Refining a minibinder against an Fe-S protein from Piscirickettsia salmonis

We began with a 65-residue helical minibinder that rested mainly by its third helix on the target, an Fe-S protein from Piscirickettsia salmonis. All structures and binding outcomes here were computed predictions, and none was measured.

The target: MIDDKATPCVGLCSTVYGDDVCRGCKRFYHEVIDWNQYDVSRKQKTWWRLEQLAVEILQPKIEIVDIEILRAQLDKHQIRYFRFQSPFCWAHALLRAGAEKINDITCYGLKLHRDYIQLSLVEFLHKIEDEFYQKSIDWFNDSIDEIEPIELFVHK

The starting design: QSPAERLIDMMEEIEPDVEEVYNYMKDNKEELERMIENGELSDEQLIAIMYFIERYADELEEIAQ

The predicted pose of the binder on its target:
């Protein structure tokens, strides 16, 4: 049996250290733990939230000048991405995999907005990752305020 | 190629033809529903379908009218 389950996991998850949000995939701690118990509808809600955050962060900072080149480069370099997601999520996957190696991101169908062109791609990635983590933390804290105490108690 | 695999290919085009996808789902509704009930679609395939429906909900609603 092949694992047929798509997952946002991109590597190490930090839920063991008491973090509320995974620093890698940006899922909530309980989502990482419970993922394999979720039905598809529940998994889709997590995927959709993560996409909305990624688009919100990346859309003002990069231009996708050629989606076909971007996708072809991801395939060529065997970088995991999910075709159902926004091209901005594909761009995020490219940056995670290639920020240290890419000299000219325009060869990948992307341009950084002029406000960010002075950053190395590694610096740019760190800025995006920090912002993504913080937005996911903010979302987590807002959802706790709306969650009934019984749900939080039972889950933990 | 199964009906579900063809549907996914149509949905995952860079600029999908939403009306064509709608008509395909309508024309293959019973087979697609059976495949879903029988567990013949992977989680990734099901998520891709749900994503398309969410992303193009307004257009799909107009087409269905």
């Amino acid at each position: 049996m092949i694992d047929d389950k798509a997952t946002p996991c991109v590597g190490l998850c930090s839920t063991v250290y008491g973090d509320d949000v995974c620093r890698g995939c940006k899922r909530f701690y309980h989502e990482v733990i419970d993922w394999n118990q979720y039905d598809v509808s529940r998994k889709q809600k997590t995927w959709w939230r993560l996409e909305q955050l990624a688009v919100e962060i990346l859309q003002p900072k990069i231009e996708i000048v050629d989606i076909e080149i971007l996708r072809a480069q991801l395939d060529k370099h065997q970088i995991r991405y999910f075709r159902f997601q926004s091209p901005f999520c594909w761009a995020h996957a490219l940056l995670r995999a290639g920020a240290e190696k890419i000299n000219d991101i325009t060869c990948y169908g992307l341009k950084l907005h002029r406000d960010y062109i002075q950053l190395s791609l590694v610096e740019f990635l760190h800025k995006i990752e920090d912002e993504f983590y913080q937005k996911s933390i903010d979302w987590f804290n807002d959802s706790i305020d709306e969650i009934e105490p019984i749900e939080l108690f039972v889950h933990k | 190629q199964s009906p579900a695999e063809r549907l996914i290919d149509m949905m995952e085009e860079i600029e999908p033809d939403v009306e064509e996808v709608y008509n395909y789902m309508k024309d293959n509704k019973e087979e697609l529903e059976r495949m879903i009930e029988n567990g013949e679609l992977s989680d990734e395939q099901l998520i891709a379908i749900m994503y398309f429906i969410e992303r193009y909900a307004d257009e799909l609603e107009e087409i269905a009218q």

Along that helix, the binder's I47, A48 and Y51 met a patch formed by the target's W47, W48 and F84. Salt bridges flanked the patch, joining binder D43 to target K43 and binder R55 to target E51. Off to the side, the binder's E12 and I14 reached the target's I67, E68, R71 and R83. Each variant was built on and compared with the best design so far, called the reference.

1. Replacing I with E at position 14 gave a predicted loss. This loop isoleucine had leaned on the target's I67 and E68, and the variant could not be placed with confidence. A carboxylate probably suited neither the hydrophobic neighbor nor the acidic one.

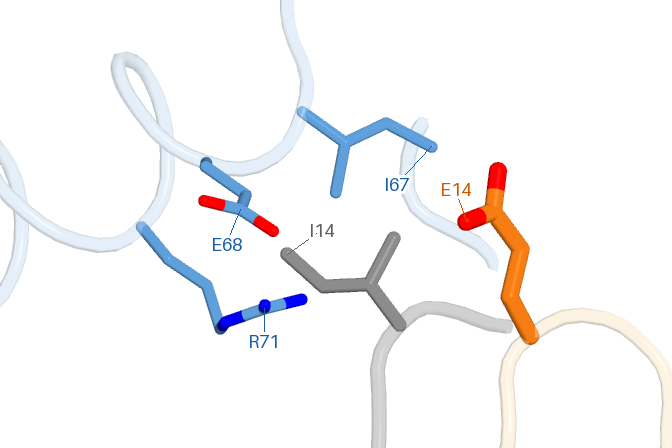
I to E at position 14, with the old side chain gray, the new one orange and target I67, E68 and R71 blue. These views use one predicted model apiece and draw its polar contacts as dashes; the text counts only contacts that most of the models share.

2. A to I at position 48, together with R to H at position 55, brought a large predicted loss. On helix 3, A48 had touched target F84, while R55 had engaged target W48, E51 and the F84 backbone. No reliable binding arrangement remained. Crowding at 48 or shorter reach at 55 could have been responsible.

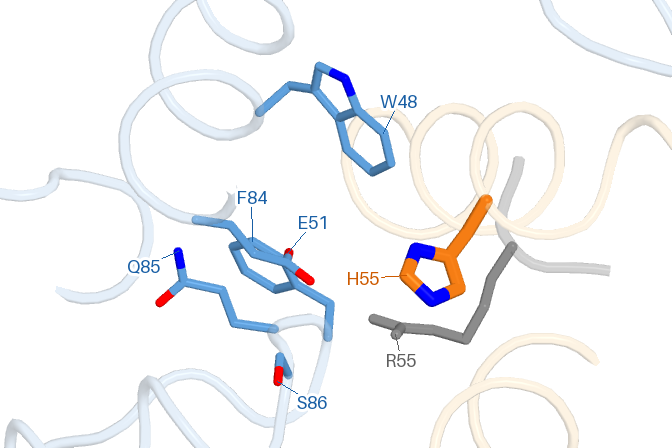
R to H at position 55, beside target W48, E51 and F84.

3. K to R at position 29 and E to Q at position 54 left the prediction about level. Position 29, in helix 2, had no lasting target contact either way. Glutamine 54 still lay against target W48 and added a hydrogen bond to target Q44, with no evident benefit.

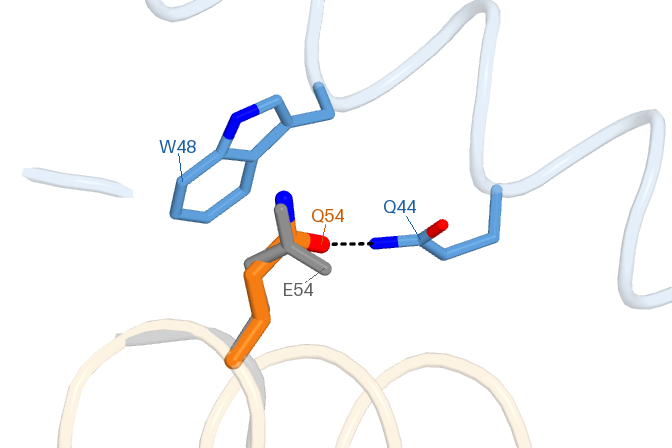
E to Q at position 54, with target Q44 and W48.

4. A predicted loss followed I to Q at position 47 with E to M at position 54. Methionine kept the contact with target W48. Glutamine stayed against target W47 and F84, but traded contact with target Q44 for a hydrogen bond to the V40 backbone. A polar amide among aromatic rings may have been costly, though this pair alone could not show it.

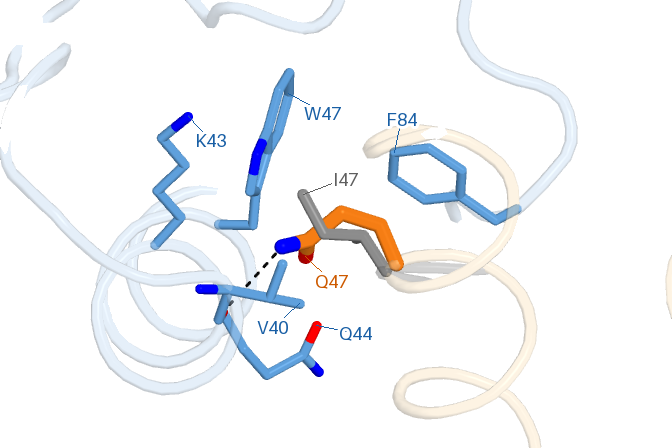
I to Q at position 47, among target V40, Q44, W47 and F84.

5. S to N at position 42 and E to W at position 44 made no appreciable predicted difference. The loop asparagine only grazed target I2. Tryptophan, early in helix 3, kept glutamate's contacts with target A6, F82 and F84 and spread over target I2 through K5. A wider footprint was not enough to improve the design.

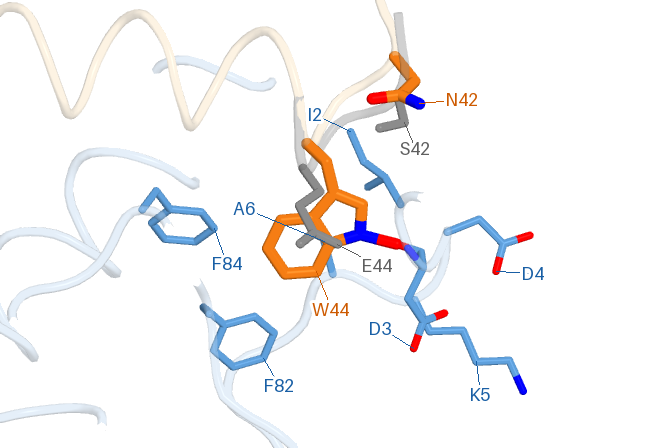
E to W at position 44 and S to N at position 42, near target I2 through A6, F82 and F84.

6. R to Q at position 55 produced a predicted loss. Arginine had rested on target W48, paired with target E51 and hydrogen-bonded to the target's F84 backbone. The shorter, neutral glutamine held none of these, suggesting that length and charge both mattered. A new contact between binder Y51 and target Q44 did not compensate.

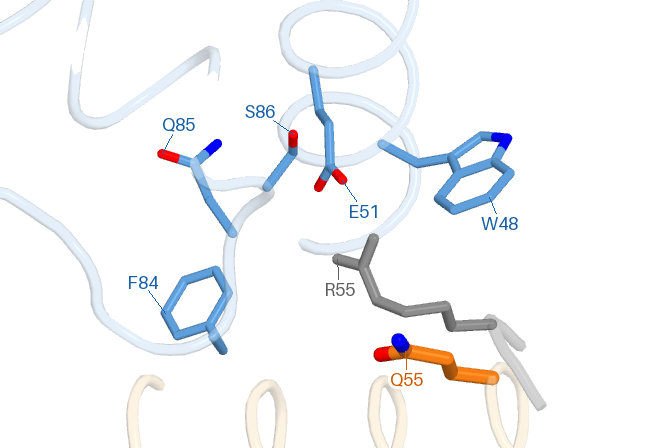
R to Q at position 55, with target W48, E51 and F84.

7. With L to N at position 46, the prediction held steady. Both side chains reached from helix 3 to target V40, so this contact apparently did not require a hydrophobic residue.

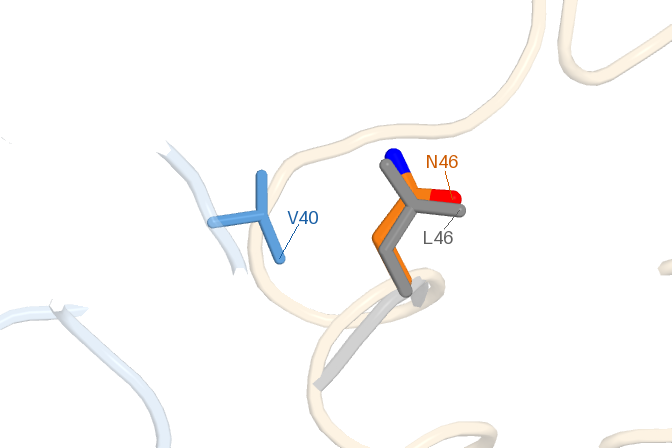
L to N at position 46, next to target V40.

8. E to M at position 54, now alone, was predicted to be about neutral. Methionine lay against target W48 as glutamate had, so the charge seemed dispensable. This also pointed to glutamine 47 as the likely cause of the loss in variant 4.

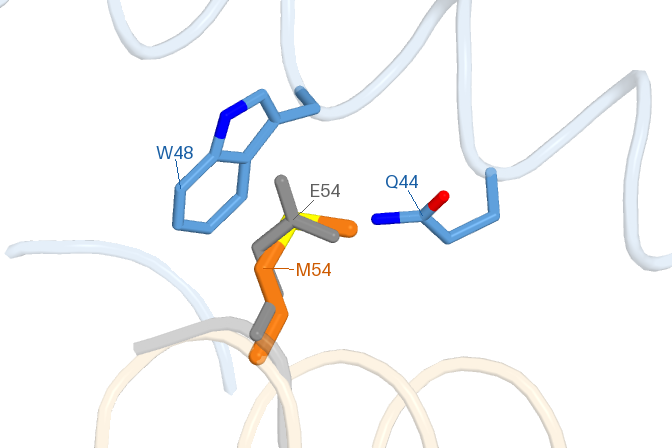
E to M at position 54, with target Q44 and W48.

9. D to W at position 43 came out as a predicted loss. Aspartate, at the start of helix 3, had touched target V40 and paired with target K43. Tryptophan turned instead to target I2 and A6, and binder E44 lost contact with target F82. Giving up the salt bridge was a plausible cause.

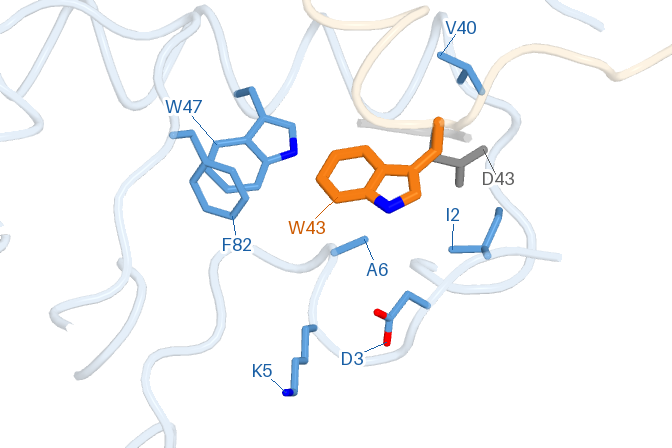
D to W at position 43, near target I2, A6 and V40.

10. D to E at position 9 left predicted binding essentially unchanged. Neither acid at this helix 1 site made a persistent contact with the target.

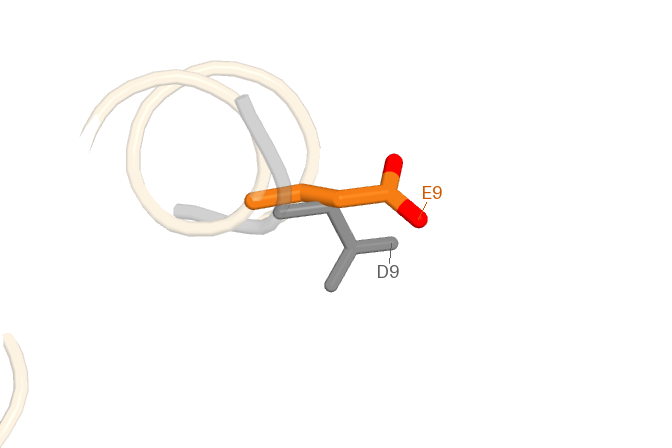
D to E at position 9, with no target residue near enough to draw.

11. Combining E to A at position 44 with R to K at position 55 led to a predicted loss. Alanine gave up target F82 and F84 and merely brushed target D4 and A6. Lysine kept the positive charge but none of arginine's contacts, hinting that charge alone was insufficient, although either replacement could have contributed.

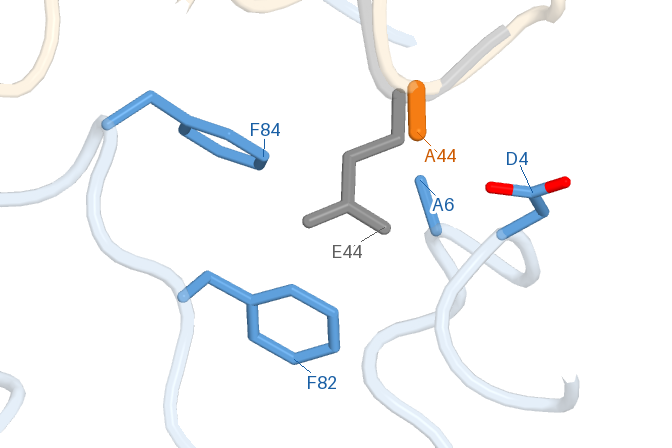
E to A at position 44, with target D4, A6, F82 and F84.

12. L to I at position 32 and D to E at position 43 gave a predicted gain. Position 32, in helix 2, had no steady contact before or after. Glutamate 43 kept target V40 and the salt bridge, and now also lay against target K43. Its extra methylene offered a likely explanation, but neither replacement was tested alone. Both were carried forward, and this variant succeeded the starting design as the reference.

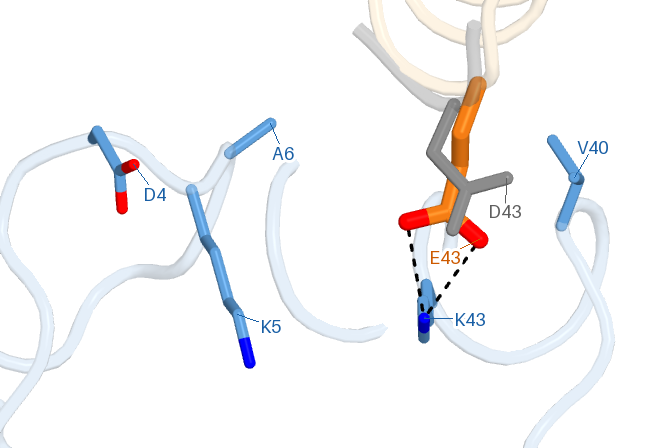
D to E at position 43, beside target V40 and K43.

13. I to N at position 47 caused a large predicted loss. Isoleucine had sat against target W47 and F84, and with asparagine the binder's placement became uncertain. As with glutamine earlier, a polar side chain seemed a poor partner for those rings.

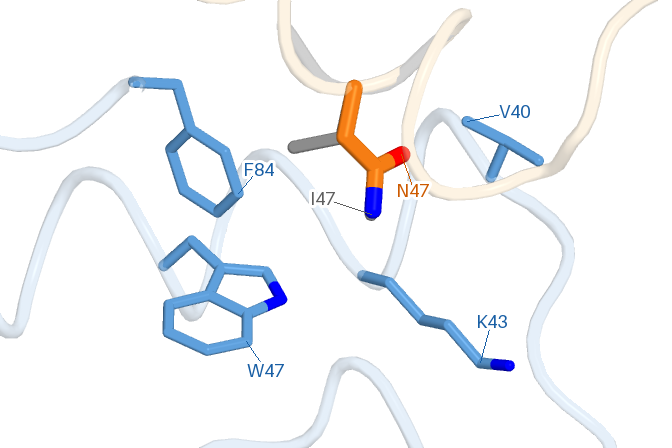
I to N at position 47, with target V40, K43, W47 and F84.

14. For E to G at position 43 with L to F at position 46, the predicted loss was large. Both old residues had touched target V40, and glutamate had paired with target K43; the variant found no dependable fit. Glycine removed the charge and may have loosened the helix, while phenylalanine may have been too bulky. These effects could not be separated.

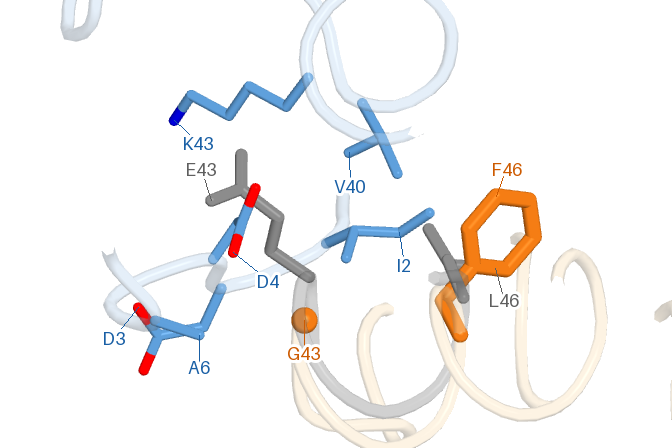
E to G at position 43 and L to F at position 46, near target V40 and K43.

15. I to F at position 14 resulted in a predicted loss. The ring kept target I67 and reached P87, but left E68 and R71. Elsewhere, binder E12 gained a salt bridge to target R83, while binder E44 and I47 lost target A6 and W47, respectively. The larger side chain may have shifted the main helix.

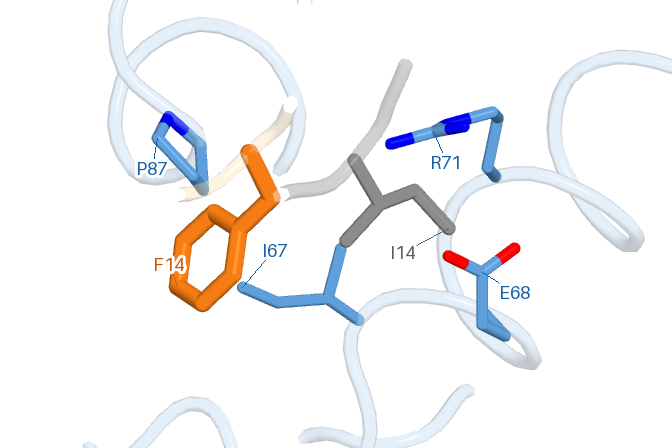
I to F at position 14, among target I67, E68, R71 and P87.

16. Y to A at position 51 brought a large predicted loss. From the middle of helix 3, tyrosine had contacted target W47, W48, E51, F84 and Q85, hydrogen-bonding to E51 and the W47 backbone. The alanine variant could not be positioned reliably, presumably because a methyl group left that space unfilled.

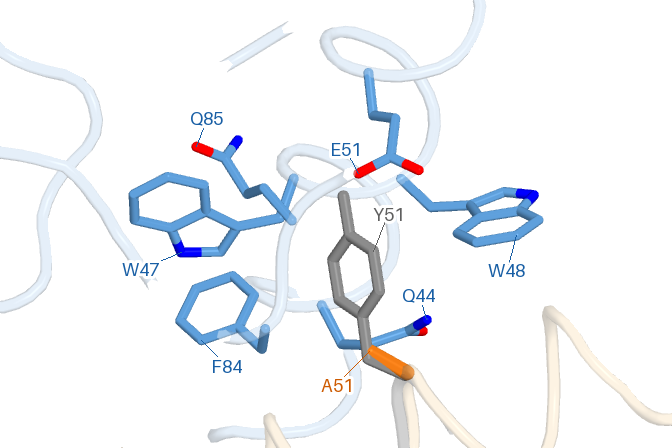
Y to A at position 51, with target W47, W48, E51 and F84.

17. Y to T at position 51 also ended in a large predicted loss. Again no trustworthy arrangement emerged. Threonine offered a hydroxyl, but was probably too short to reach tyrosine's partners, and its branched shape was less suited to a helix.

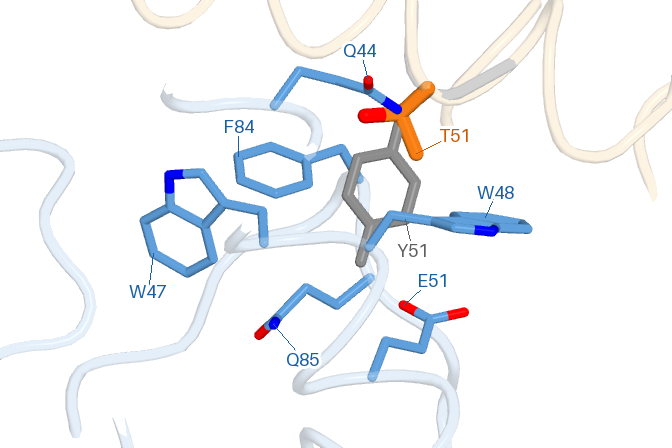
Y to T at position 51, with target W47, W48, E51 and F84.

18. Y to M at position 51 yielded a large predicted gain. Methionine dropped tyrosine's hydrogen bonds and its contact with target Q85, kept target W47, W48, E51 and F84, and added Q44. Binder E54 also gained a hydrogen bond to target Q44. Taken with alanine and threonine, this suggested that the site needed filling, and that a flexible nonpolar chain fitted better than a rigid ring. This variant became the reference.

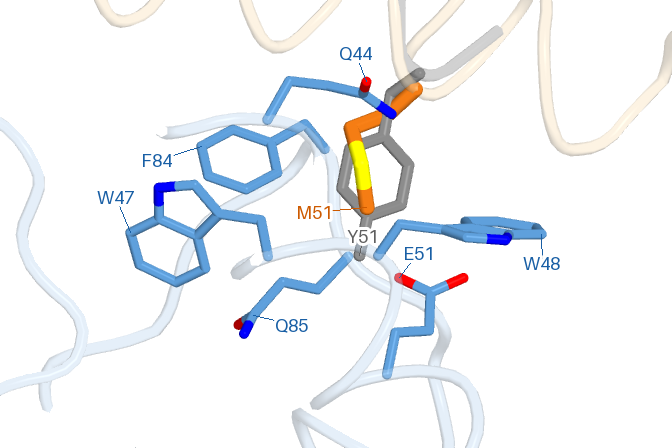
Y to M at position 51, among target Q44, W47, W48, E51 and F84.

19. E to D at position 54 gave a large predicted loss. Aspartate still hydrogen-bonded to target Q44 and touched target W48, but lost the hydrogen bond to W48, and binder I14 slipped off target R71. Because glutamine and methionine had been tolerated, length seemed more important than charge, although those were tested before binder M51 was present.

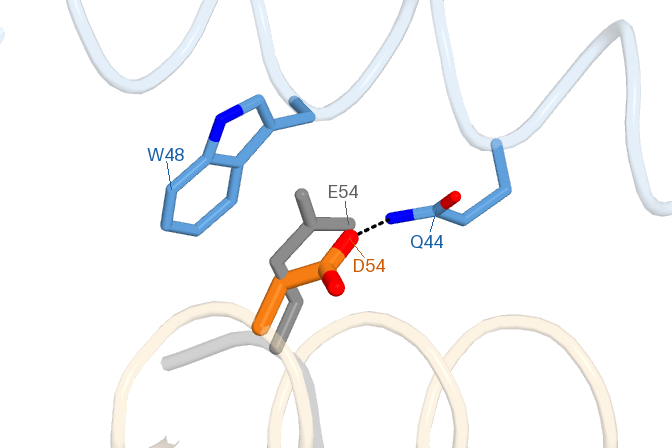
E to D at position 54, with target Q44 and W48.

The best design was variant 18, a large predicted gain over the start, with a confidently modelled interface. It carried L to I at position 32, D to E at position 43 and Y to M at position 51.

The final design: QSPAERLIDMMEEIEPDVEEVYNYMKDNKEEIERMIENGELSEEQLIAIMMFIERYADELEEIAQ

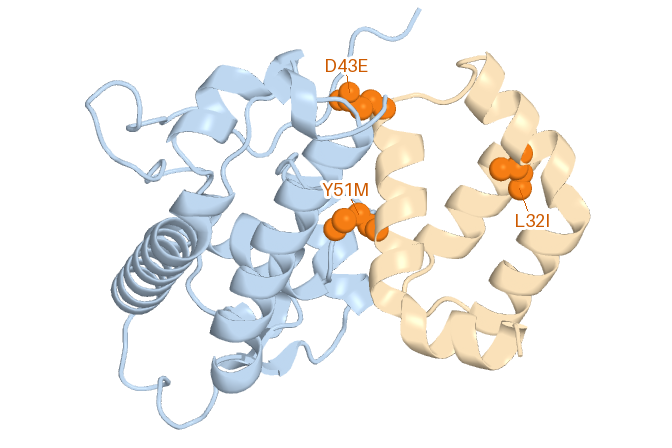
The final complex, with the target pale blue, the binder pale orange and side chains that differ from the start as orange spheres.

So what did this target want from a binder? At the center, the predictions favored substantial nonpolar side chains, isoleucine at 47 and methionine at 51, against the target's aromatic patch. On the flanks they favored an acid at 43 facing target K43, glutamate in the best design, and arginine at 55 facing target E51. They also favored a side chain of glutamate's length or so at 54, beside target W48, and isoleucine at 14, beside target I67.

Binder positions 9, 29, 42, 44 and 46 each tolerated a replacement without benefit. The predictions argued against polar residues at 47, short ones at 51 or 54, tryptophan at 43, glutamine at 55, and an acid or aromatic ring at 14. Overall, they rewarded a good fit to the aromatic patch more than added hydrogen bonds or a broader footprint.